User: A lone loop tryptophan sits beside an otherwise helical site on this stress responsive alpha/beta barrel protein from Sphingobacteriaceae. What does an antibody Fv need to bind there?

Target: MNKELLHSVLFWLDPALPAEEVENFKGFFEELEKIPTVKKLQFGRAASTGERAVVDNSFTYSMVATFASLEDHDSYQEDDLHHRAIEKYSKYWTKVVVHDMLVI

Starting design: VH: QVQLQQSGPGLVKPSQTLSLTCGISGDSVSTRGRRWNWLRQSPSRGLEWLGRTFYSSSWKNDYAVSMKSRITINPDTSRNQFSLQLNSVTPEDTAVYYCARGHPGGPFEFLAPMDVWGRGTLVTVSS VL: QSVLTQPPSASGTPGQRVTISCSGSSSSVSLKFVNWYQQVPGKPPKLLIYYMNERASGVSDRFSGSKSGTSASLAISGLQSEDEADYYCEAWHFSRKEFVFGGGTKLTVL

Co-folded model of the target and the binder:
Amino acid sequence: MNKELLHSVLFWLDPALPAEEVENFKGFFEELEKIPTVKKLQFGRAASTGERAVVDNSFTYSMVATFASLEDHDSYQEDDLHHRAIEKYSKYWTKVVVHDMLVI
Amino acid sequence: QVQLQQSGPGLVKPSQTLSLTCGISGDSVSTRGRRWNWLRQSPSRGLEWLGRTFYSSSWKNDYAVSMKSRITINPDTSRNQFSLQLNSVTPEDTAVYYCARGHPGGPFEFLAPMDVWGRGTLVTVSS
Amino acid sequence: QSVLTQPPSASGTPGQRVTISCSGSSSSVSLKFVNWYQQVPGKPPKLLIYYMNERASGVSDRFSGSKSGTSASLAISGLQSEDEADYYCEAWHFSRKEFVFGGGTKLTVL
């Protein structure tokens, strides 16, 4: 019926950004986690787990948000906080990749 | 291929309701991620976005601030179409009206550009 | 006081490169998300560029988008007679939750 959804997002920030601005980008995730339908949100930088052909460590930040249902994900996407966060922080990134997973 | 077919009267009297319909082929009005828009174009106002309807767990609307008090955009899933109703029209509402599909080519559905357009319907508001 | 301002006209000769600007006048509009449309007289607008620099399906690589500061630009390289049209920029107004259009630029190919 209602399966959990993991919304996984990779962000590549503008490589010309000073380190201070790269750090300021954390504010994007701090705003998103305030959205009521976000069950859990984790974010971070690429980990130094080892260099293997299947490992893509080229991203600047990764985020995983958990939703109790597809409906909760849809509500998050339309939330005013989501829109305002994108308005404020979208200038930082050059590329975004999204993977959405229904938990089985 | 997606096509939009507009229909409705081209002449409306002042104070009446302008009503137009946009039929969809090659896509579904209820498809997630799509946005179903109405726009208009006139010499005095240029190209104006009026609003949209879309399905995101429920049916939702966004309306231009200037139009909110007079506009309704509704889906009709059984006929695979969506409609525009604009109440209390005046001659300032004379324009070519367009329907258009918003399809997210990028990361955010609410930013979806309008990638397929209807042919346009000239609506004249006159006594 | 248009939120997006375009020059009313632009011109060029075949083979040249022409640019059309779109200036934002509101802090609630992000030029990172500017869309560009071409409108040939008597026809509906056609999407060319979305999200500042992404080319719509089937659009020639002669069309490109960019931004700098408070201005977005549409560039047309290798100008051809069929490029003679009106060009509109468009962006999402975040606080009003609506799309806004520039006034349009009439491009004449000399």
């Amino acid at each position: 019926m209602n399966k959990e959804l993991l919304h996984s997002v990779l962000f590549w920030l503008d490589p010309a950004l000073p380190a201070e601005e790269v750090e300021n980008f954390k504010g994007f995730f701090e705003e998103l986690e305030k959205i009521p339908t976000v069950k859990k949100l984790q974010f971070g930088r690429a980990a130094s787990t080892g260099e293997r052909a299947v490992v893509d460590n080229s991203f600047t930040y990764s985020m995983v948000a958990t939703f109790a249902s597809l409906e909760d994900h849809d509500s998050y996407q339309e939330d005013d906080l989501h829109h305002r966060a994108i308005e404020k922080y979208s200038k930082y990134w050059t590329k975004v990749v999204v993977h959405d997973m229904l938990v089985i | 291929q997606v096509q939009l077919q507009q229909s409705g009267p081209g002449l409306v009297k002042p104070s009446q309701t302008l009503s137009l319909t946009c039929g969809i082929s090659g896509d579904s009005v209820s498809t997630r991620g799509r946005r179903w828009n109405w726009l208009r174009q006139s010499p005095s106002r240029g190209l104006e976005w009026l609003g949209r309807t879309f399905y995101s767990s429920s049916w939702k609307n966004d309306y231009a601030v200037s139009m909110k008090s007079r506009i309704t955009i509704n889906p009709d899933t059984s006929r695979n179409q969506f409609s525009l109703q604009l109440n209390s029209v005046t001659p300032e509402d004379t324009a070519v009206y367009y329907c258009a599909r918003g399809h997210p080519g990028g990361p955010f559905e609410f930013l979806a550009p309008m990638d397929v357009w209807g042919r346009g319907t000239l609506v004249t508001v006159s006594s | 006081q248009s939120v997006l301002t375009q020059p009313p006209s632009a011109s060029g000769t075949p083979g040249q490169r022409v640019t059309i600007s779109c200036s934002g006048s509101s802090s609630s509009v992000s030029l990172k998300f500017v869309n560009w449309y071409q409108q040939v007289p008597g026809k509906p607008p056609k999407l060319l560029i979305y999200y500042m620099n992404e080319r719509a399906s089937g659009v020639s690589d002669r069309f490109s988008g960019s931004k700098s500061g408070t201005s977005a630009s549409l560039a047309i390289s290798g100008l051809q007679s069929e490029d003679e049209a009106d060009y509109y920029c468009e962006a999402w107004h975040f606080s009003r939750k609506e799309f806004v259009f520039g006034g349009g630029t009439k491009l004449t190919v000399l």

Advisor: That tryptophan is target W93, with numbering sequential along each chain rather than by an antibody scheme. All structures and binding effects here are a model's presumably reasonable guesses, not measurements.

At the start, VH R32, VH R35 and VL K97 form salt bridges with target D74, E78 and D80, respectively. VH F108, VH F110, VL F33 and VL F94 gather around target I86, with VH F108 also reaching W93. Each trial is compared with the working design, the best so far.

User: True or false: VL K32->Q would outperform the starting design.

Advisor: True, it is predicted to bind better, and it becomes the working design. The CDR-L1 lysine packs against target S90 and hydrogen bonds to the backbone of S90 and W93. The shorter, neutral glutamine only grazes those residues, so the contacts do not explain the gain.

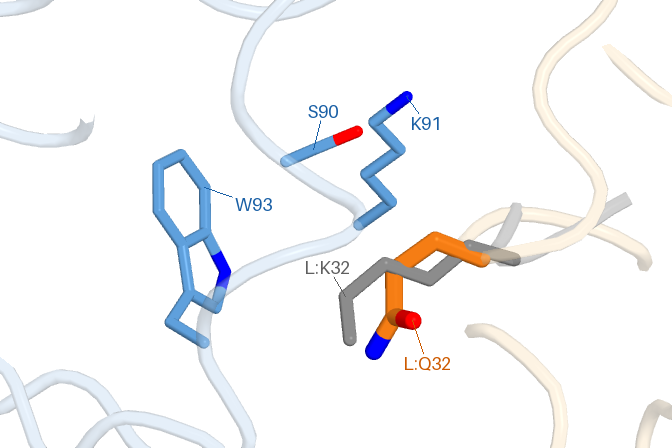
VL K32->Q beside target S90, K91 and W93, with the old side chain gray, the new one orange and target residues blue. Only one of the repeated predictions is pictured each time, with dashes for its possible hydrogen bonds; the text goes by what most predictions agree on, which may be fewer bonds.

User: After VL F94->H, does the binder attach better?

Advisor: No, it is predicted to attach less well. This CDR-L3 phenylalanine lies against target H83, I86 and E87, whereas histidine keeps only E87. A smaller, more polar ring probably covers this stretch of helix poorly.

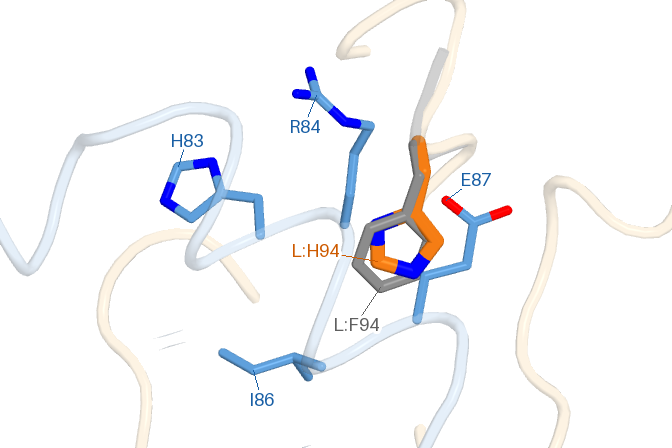
VL F94->H with target H83, R84, I86 and E87.

User: Is VH K60->H together with VH F110->Y expected to bind less well than the working design?

Advisor: Yes, weaker binding is predicted. VH K60 in CDR-H2 brushes target E78, and histidine makes no lasting contact. In CDR-H3, tyrosine packs against target H83 and I86 just as phenylalanine does. The cost could come from losing a positive charge near E78 or from putting a hydroxyl beside a nonpolar surface, but this trial cannot separate the two.

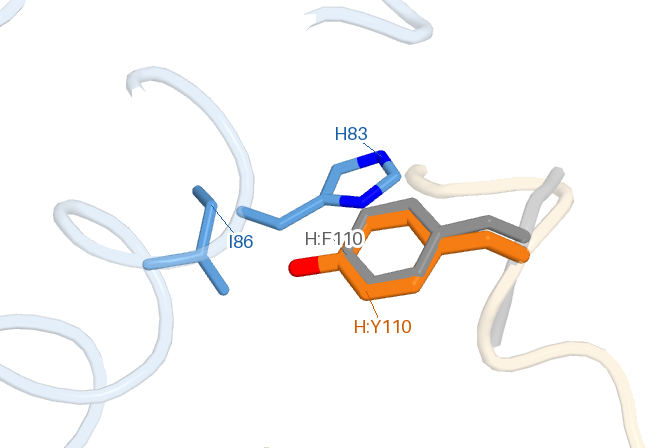
VH F110->Y with target H83 and I86.

User: Where does VL S95->G stand relative to the working design?

Advisor: Level with it in predicted binding, so the serine stays. This CDR-L3 residue only skims target R84, and glycine loses even that. So faint a contact seems to contribute little.

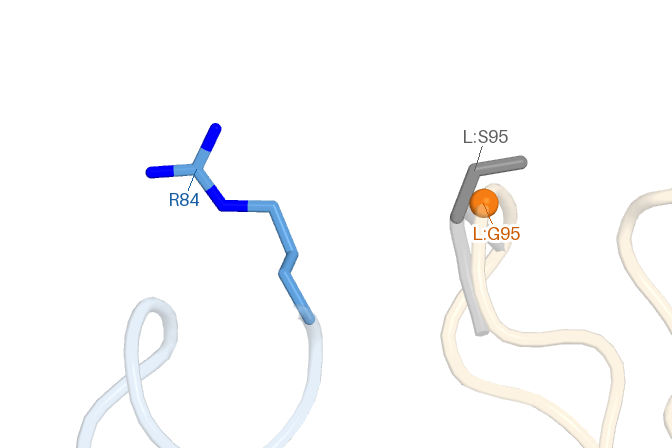
VL S95->G with target R84.

User: Does VH R35->K with VH H103->E undermine what the working design does well?

Advisor: Yes, the pair is predicted to weaken binding. Lysine keeps the positive charge in CDR-H1 but loses the salt bridge to target E78, perhaps because it lacks arginine's reach and broad hydrogen-bonding tip. VH 103 in CDR-H3 has no stable target contact as either residue.

New contacts, from VL Q32 to the target W93 backbone and from VL W92 and K97 to target H83, do not compensate. The missing bridge is the likelier cause, though neither mutation is isolated.

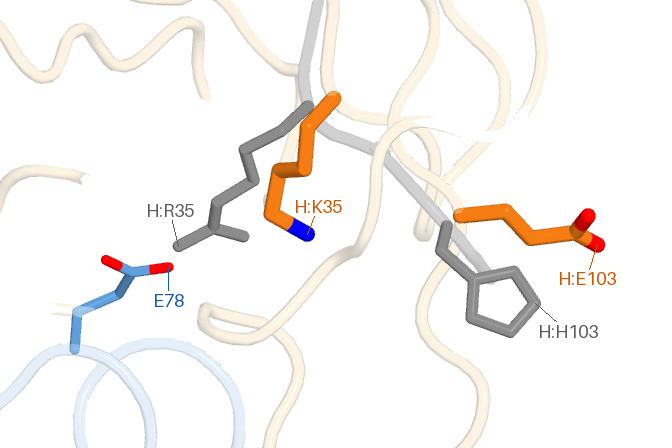
VH R35->K and VH H103->E with target E78.

User: I'm worried VL F33->R might wreck binding. Should I be?

Advisor: Yes, binding is predicted to worsen greatly. The CDR-L1 phenylalanine packs against target I86 and S90. Arginine trades that for a hydrogen bond to the S90 backbone, while VL Q32 picks up target K91. A flexible, charged side chain is probably a poor substitute for a ring covering isoleucine.

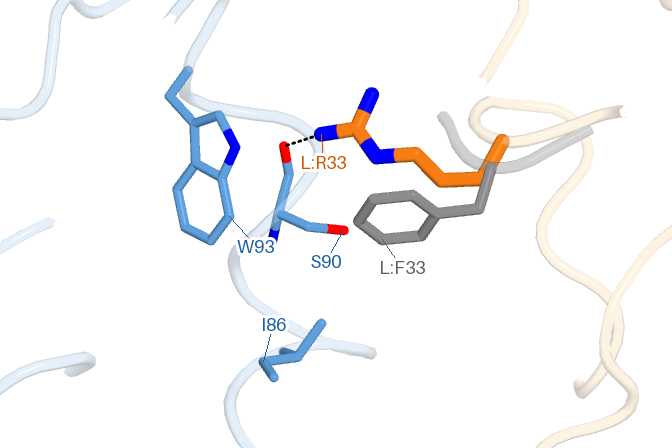
VL F33->R with target I86, S90 and W93.

User: True or false: VL F94->R with VL S95->D would outperform the working design.

Advisor: False, it is predicted to underperform. Arginine forms a salt bridge with target E87, but also presses against the like-charged R84 and gives up the ring's packing on H83 and I86. The aspartate loses serine's faint touch on target R84, and VH F110 comes away from I86. Lost nonpolar packing would fit the earlier histidine result, although the aspartate may share the blame.

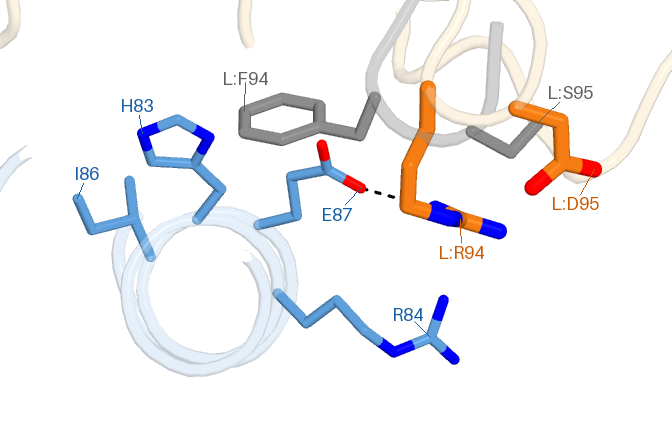
VL F94->R and VL S95->D with target H83, R84, I86 and E87.

User: Does the binder attach better after VL M52->K?

Advisor: Yes, it is predicted to attach better, and this joins VL Q32 in the working design. The CDR-L2 methionine has no lasting target contact. Lysine hydrogen bonds to the backbone of target S90 and W93, the partners VL K32 originally had. Its ammonium group plausibly suits the carbonyl oxygens exposed where the helix gives way to a loop. VL Q32 also gains packing on target K91, and VL Y51 a hydrogen bond to W93.

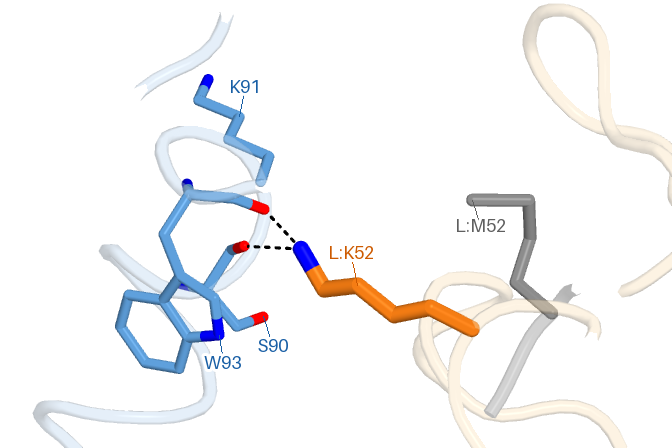
VL M52->K with target S90, K91 and W93.

User: Is the VH S56->T variant expected to bind less well?

Advisor: No, comparable binding is predicted, and the working design is unchanged. The CDR-H2 serine lightly touches target D74 and E78, while threonine, with its extra methyl, packs against D74. VH E109 also ceases to sit near the like-charged target E78, without evident benefit.

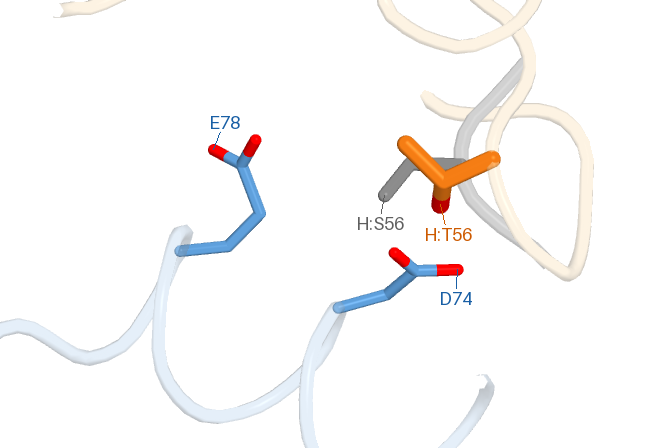
VH S56->T with target D74 and E78.

User: Where does VH P107->I stand?

Advisor: Level with the working design in the predictions, so the proline stays. Isoleucine turns a glancing CDR-H3 contact with target V96 into real packing, and VH E109 again parts from target E78. V96 lies outside the main site, and covering it apparently adds little.

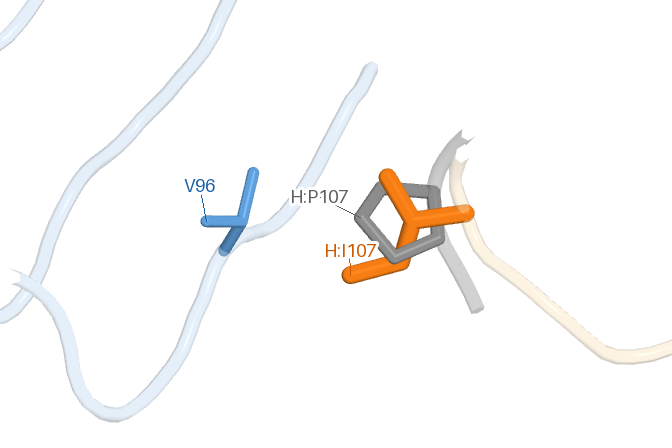
VH P107->I with target V96.

User: Does VH R35->Y with VH F110->S undermine the working design?

Advisor: Yes, predicted binding falls sharply. Neutral tyrosine loses the salt bridge to target E78. Serine replaces the ring's packing on target H83 and I86 with a hydrogen bond to H83. E78 finds new partners, a hydrogen bond from VH S56 and a salt bridge from VH K60, and VH E109 is no longer near it, yet none of this rescues the design. Either mutation could be responsible.

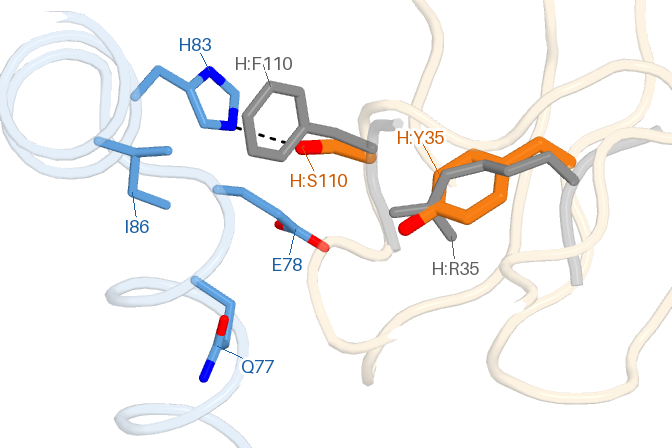
VH F110->S and VH R35->Y with target Q77, E78, H83 and I86.

User: Should I worry about VL K52->Y?

Advisor: Yes, binding is predicted to worsen. Tyrosine merely brushes target T94 and loses lysine's backbone hydrogen bonds to S90 and W93. The contacts of VL Q32 with target K91 and VL Y51 with target W93 go too. VH P107 gains packing on target V96 and VL F94 on I86, but that seems insufficient to replace the polar network.

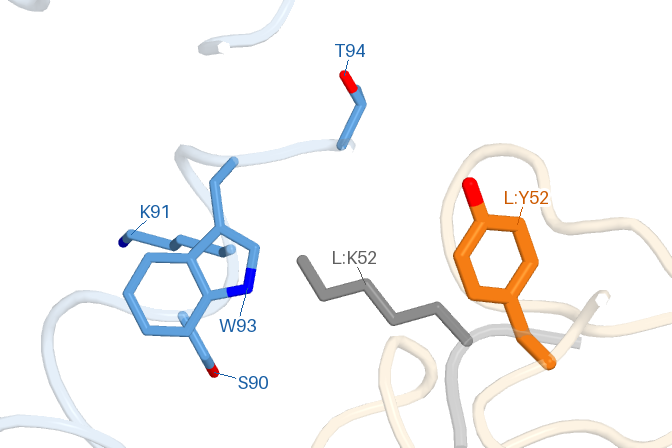
VL K52->Y with target S90, K91, W93 and T94.

User: True or false: VH R35->Y alone would outperform the working design.

Advisor: False, it is predicted to underperform by a wide margin. The salt bridge to target E78 disappears, along with VH F54's packing on E78 and VL Y51's hydrogen bond to target W93. VH S56 and K60 again engage E78 and VH E109 leaves it, to no avail.

This mutation is enough for a large loss, so the earlier pair says little about VH F110->S. Since lysine also misses the bridge, VH 35 appears to need arginine specifically.

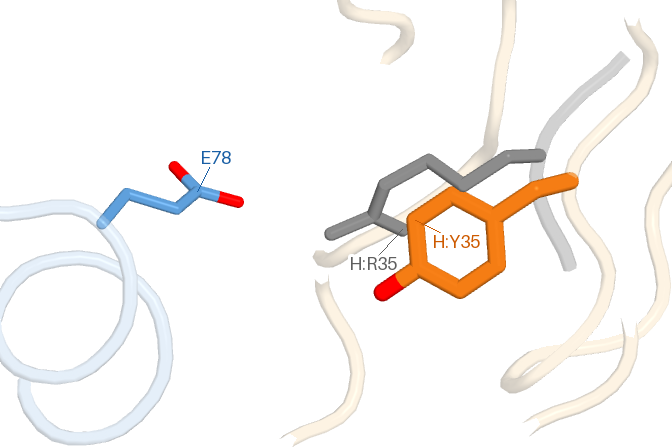
VH R35->Y with target E78.

User: After VH S57->D with VH G106->S, does the binder attach better?

Advisor: Yes, better attachment is predicted, and both mutations enter the working design. VH S57 in CDR-H2 packs against target E71 and D74 and hydrogen bonds to D74. Aspartate gives up D74 and rests against E71 and S75. VH R32 gains packing on D74, and VH E109 is no longer close to target E78. VH 106 in CDR-H3 has no stable target contact before or after.

Adding an acid beside an acidic helix is hardly an obvious gain. A change in loop shape might account for it, but neither mutation can be credited alone.

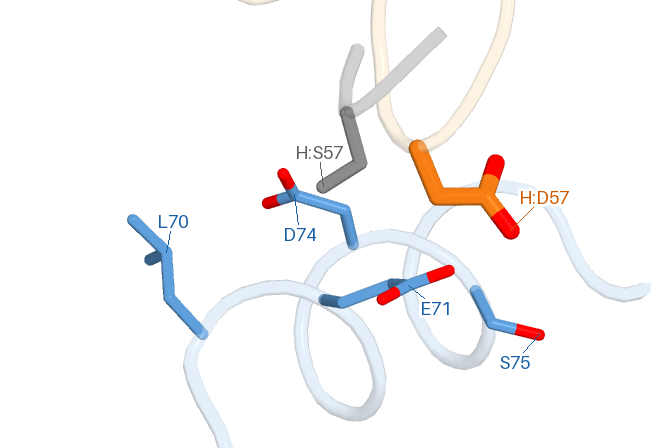
VH S57->D with target L70, E71, D74 and S75.

User: Is the VL K52->M variant expected to bind less well than the working design?

Advisor: Yes, weaker binding is predicted, so the lysine stays. Restoring methionine removes the backbone hydrogen bonds to target S90 and W93, and VL Q32 loses target K91. Methionine is similarly long and flexible, which suggests that lysine's charged tip is what matters.

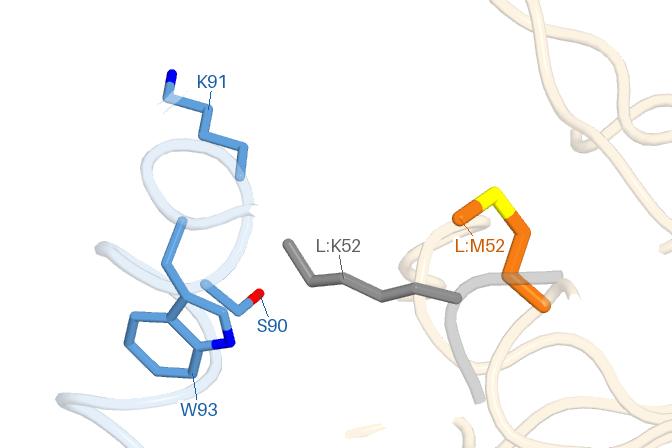
VL K52->M with target S90, K91 and W93.

User: Which design comes out best, and what does this target want?

Advisor: The best carries VL K32->Q, VL M52->K, VH S57->D and VH G106->S. It is predicted to bind far better than the start, with a confidently modelled interface.

Final design: VH: QVQLQQSGPGLVKPSQTLSLTCGISGDSVSTRGRRWNWLRQSPSRGLEWLGRTFYSDSWKNDYAVSMKSRITINPDTSRNQFSLQLNSVTPEDTAVYYCARGHPGSPFEFLAPMDVWGRGTLVTVSS VL: QSVLTQPPSASGTPGQRVTISCSGSSSSVSLQFVNWYQQVPGKPPKLLIYYKNERASGVSDRFSGSKSGTSASLAISGLQSEDEADYYCEAWHFSRKEFVFGGGTKLTVL

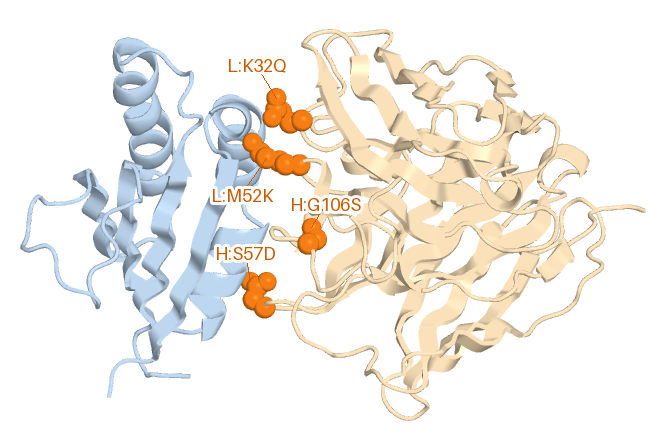
The whole final complex, with the target pale blue, the binder pale orange and side chains that differ from the start as orange spheres.

The predictions favor three features. Positive side chains meet the target's acids, notably arginine at VH 35 for E78, with VH R32 on D74 and VL K97 on D80 present but untested. Phenylalanines cover the target surface around H83 and I86, with the clearest support at VL 33 and VL 94, less at VH 110, and VH 108 untested. At the target's S90 and W93 backbone, lysine is favored at VL 52, with glutamine nearby at VL 32. VH D57 and S106 are supported only as a pair.

Small changes at VL 95, VH 56 and VH 107 make little predicted difference. The predictions argue against replacing VH R35, removing the charge at VL 52, or trading the central rings for polar or charged side chains, even when that brings a new hydrogen bond or salt bridge.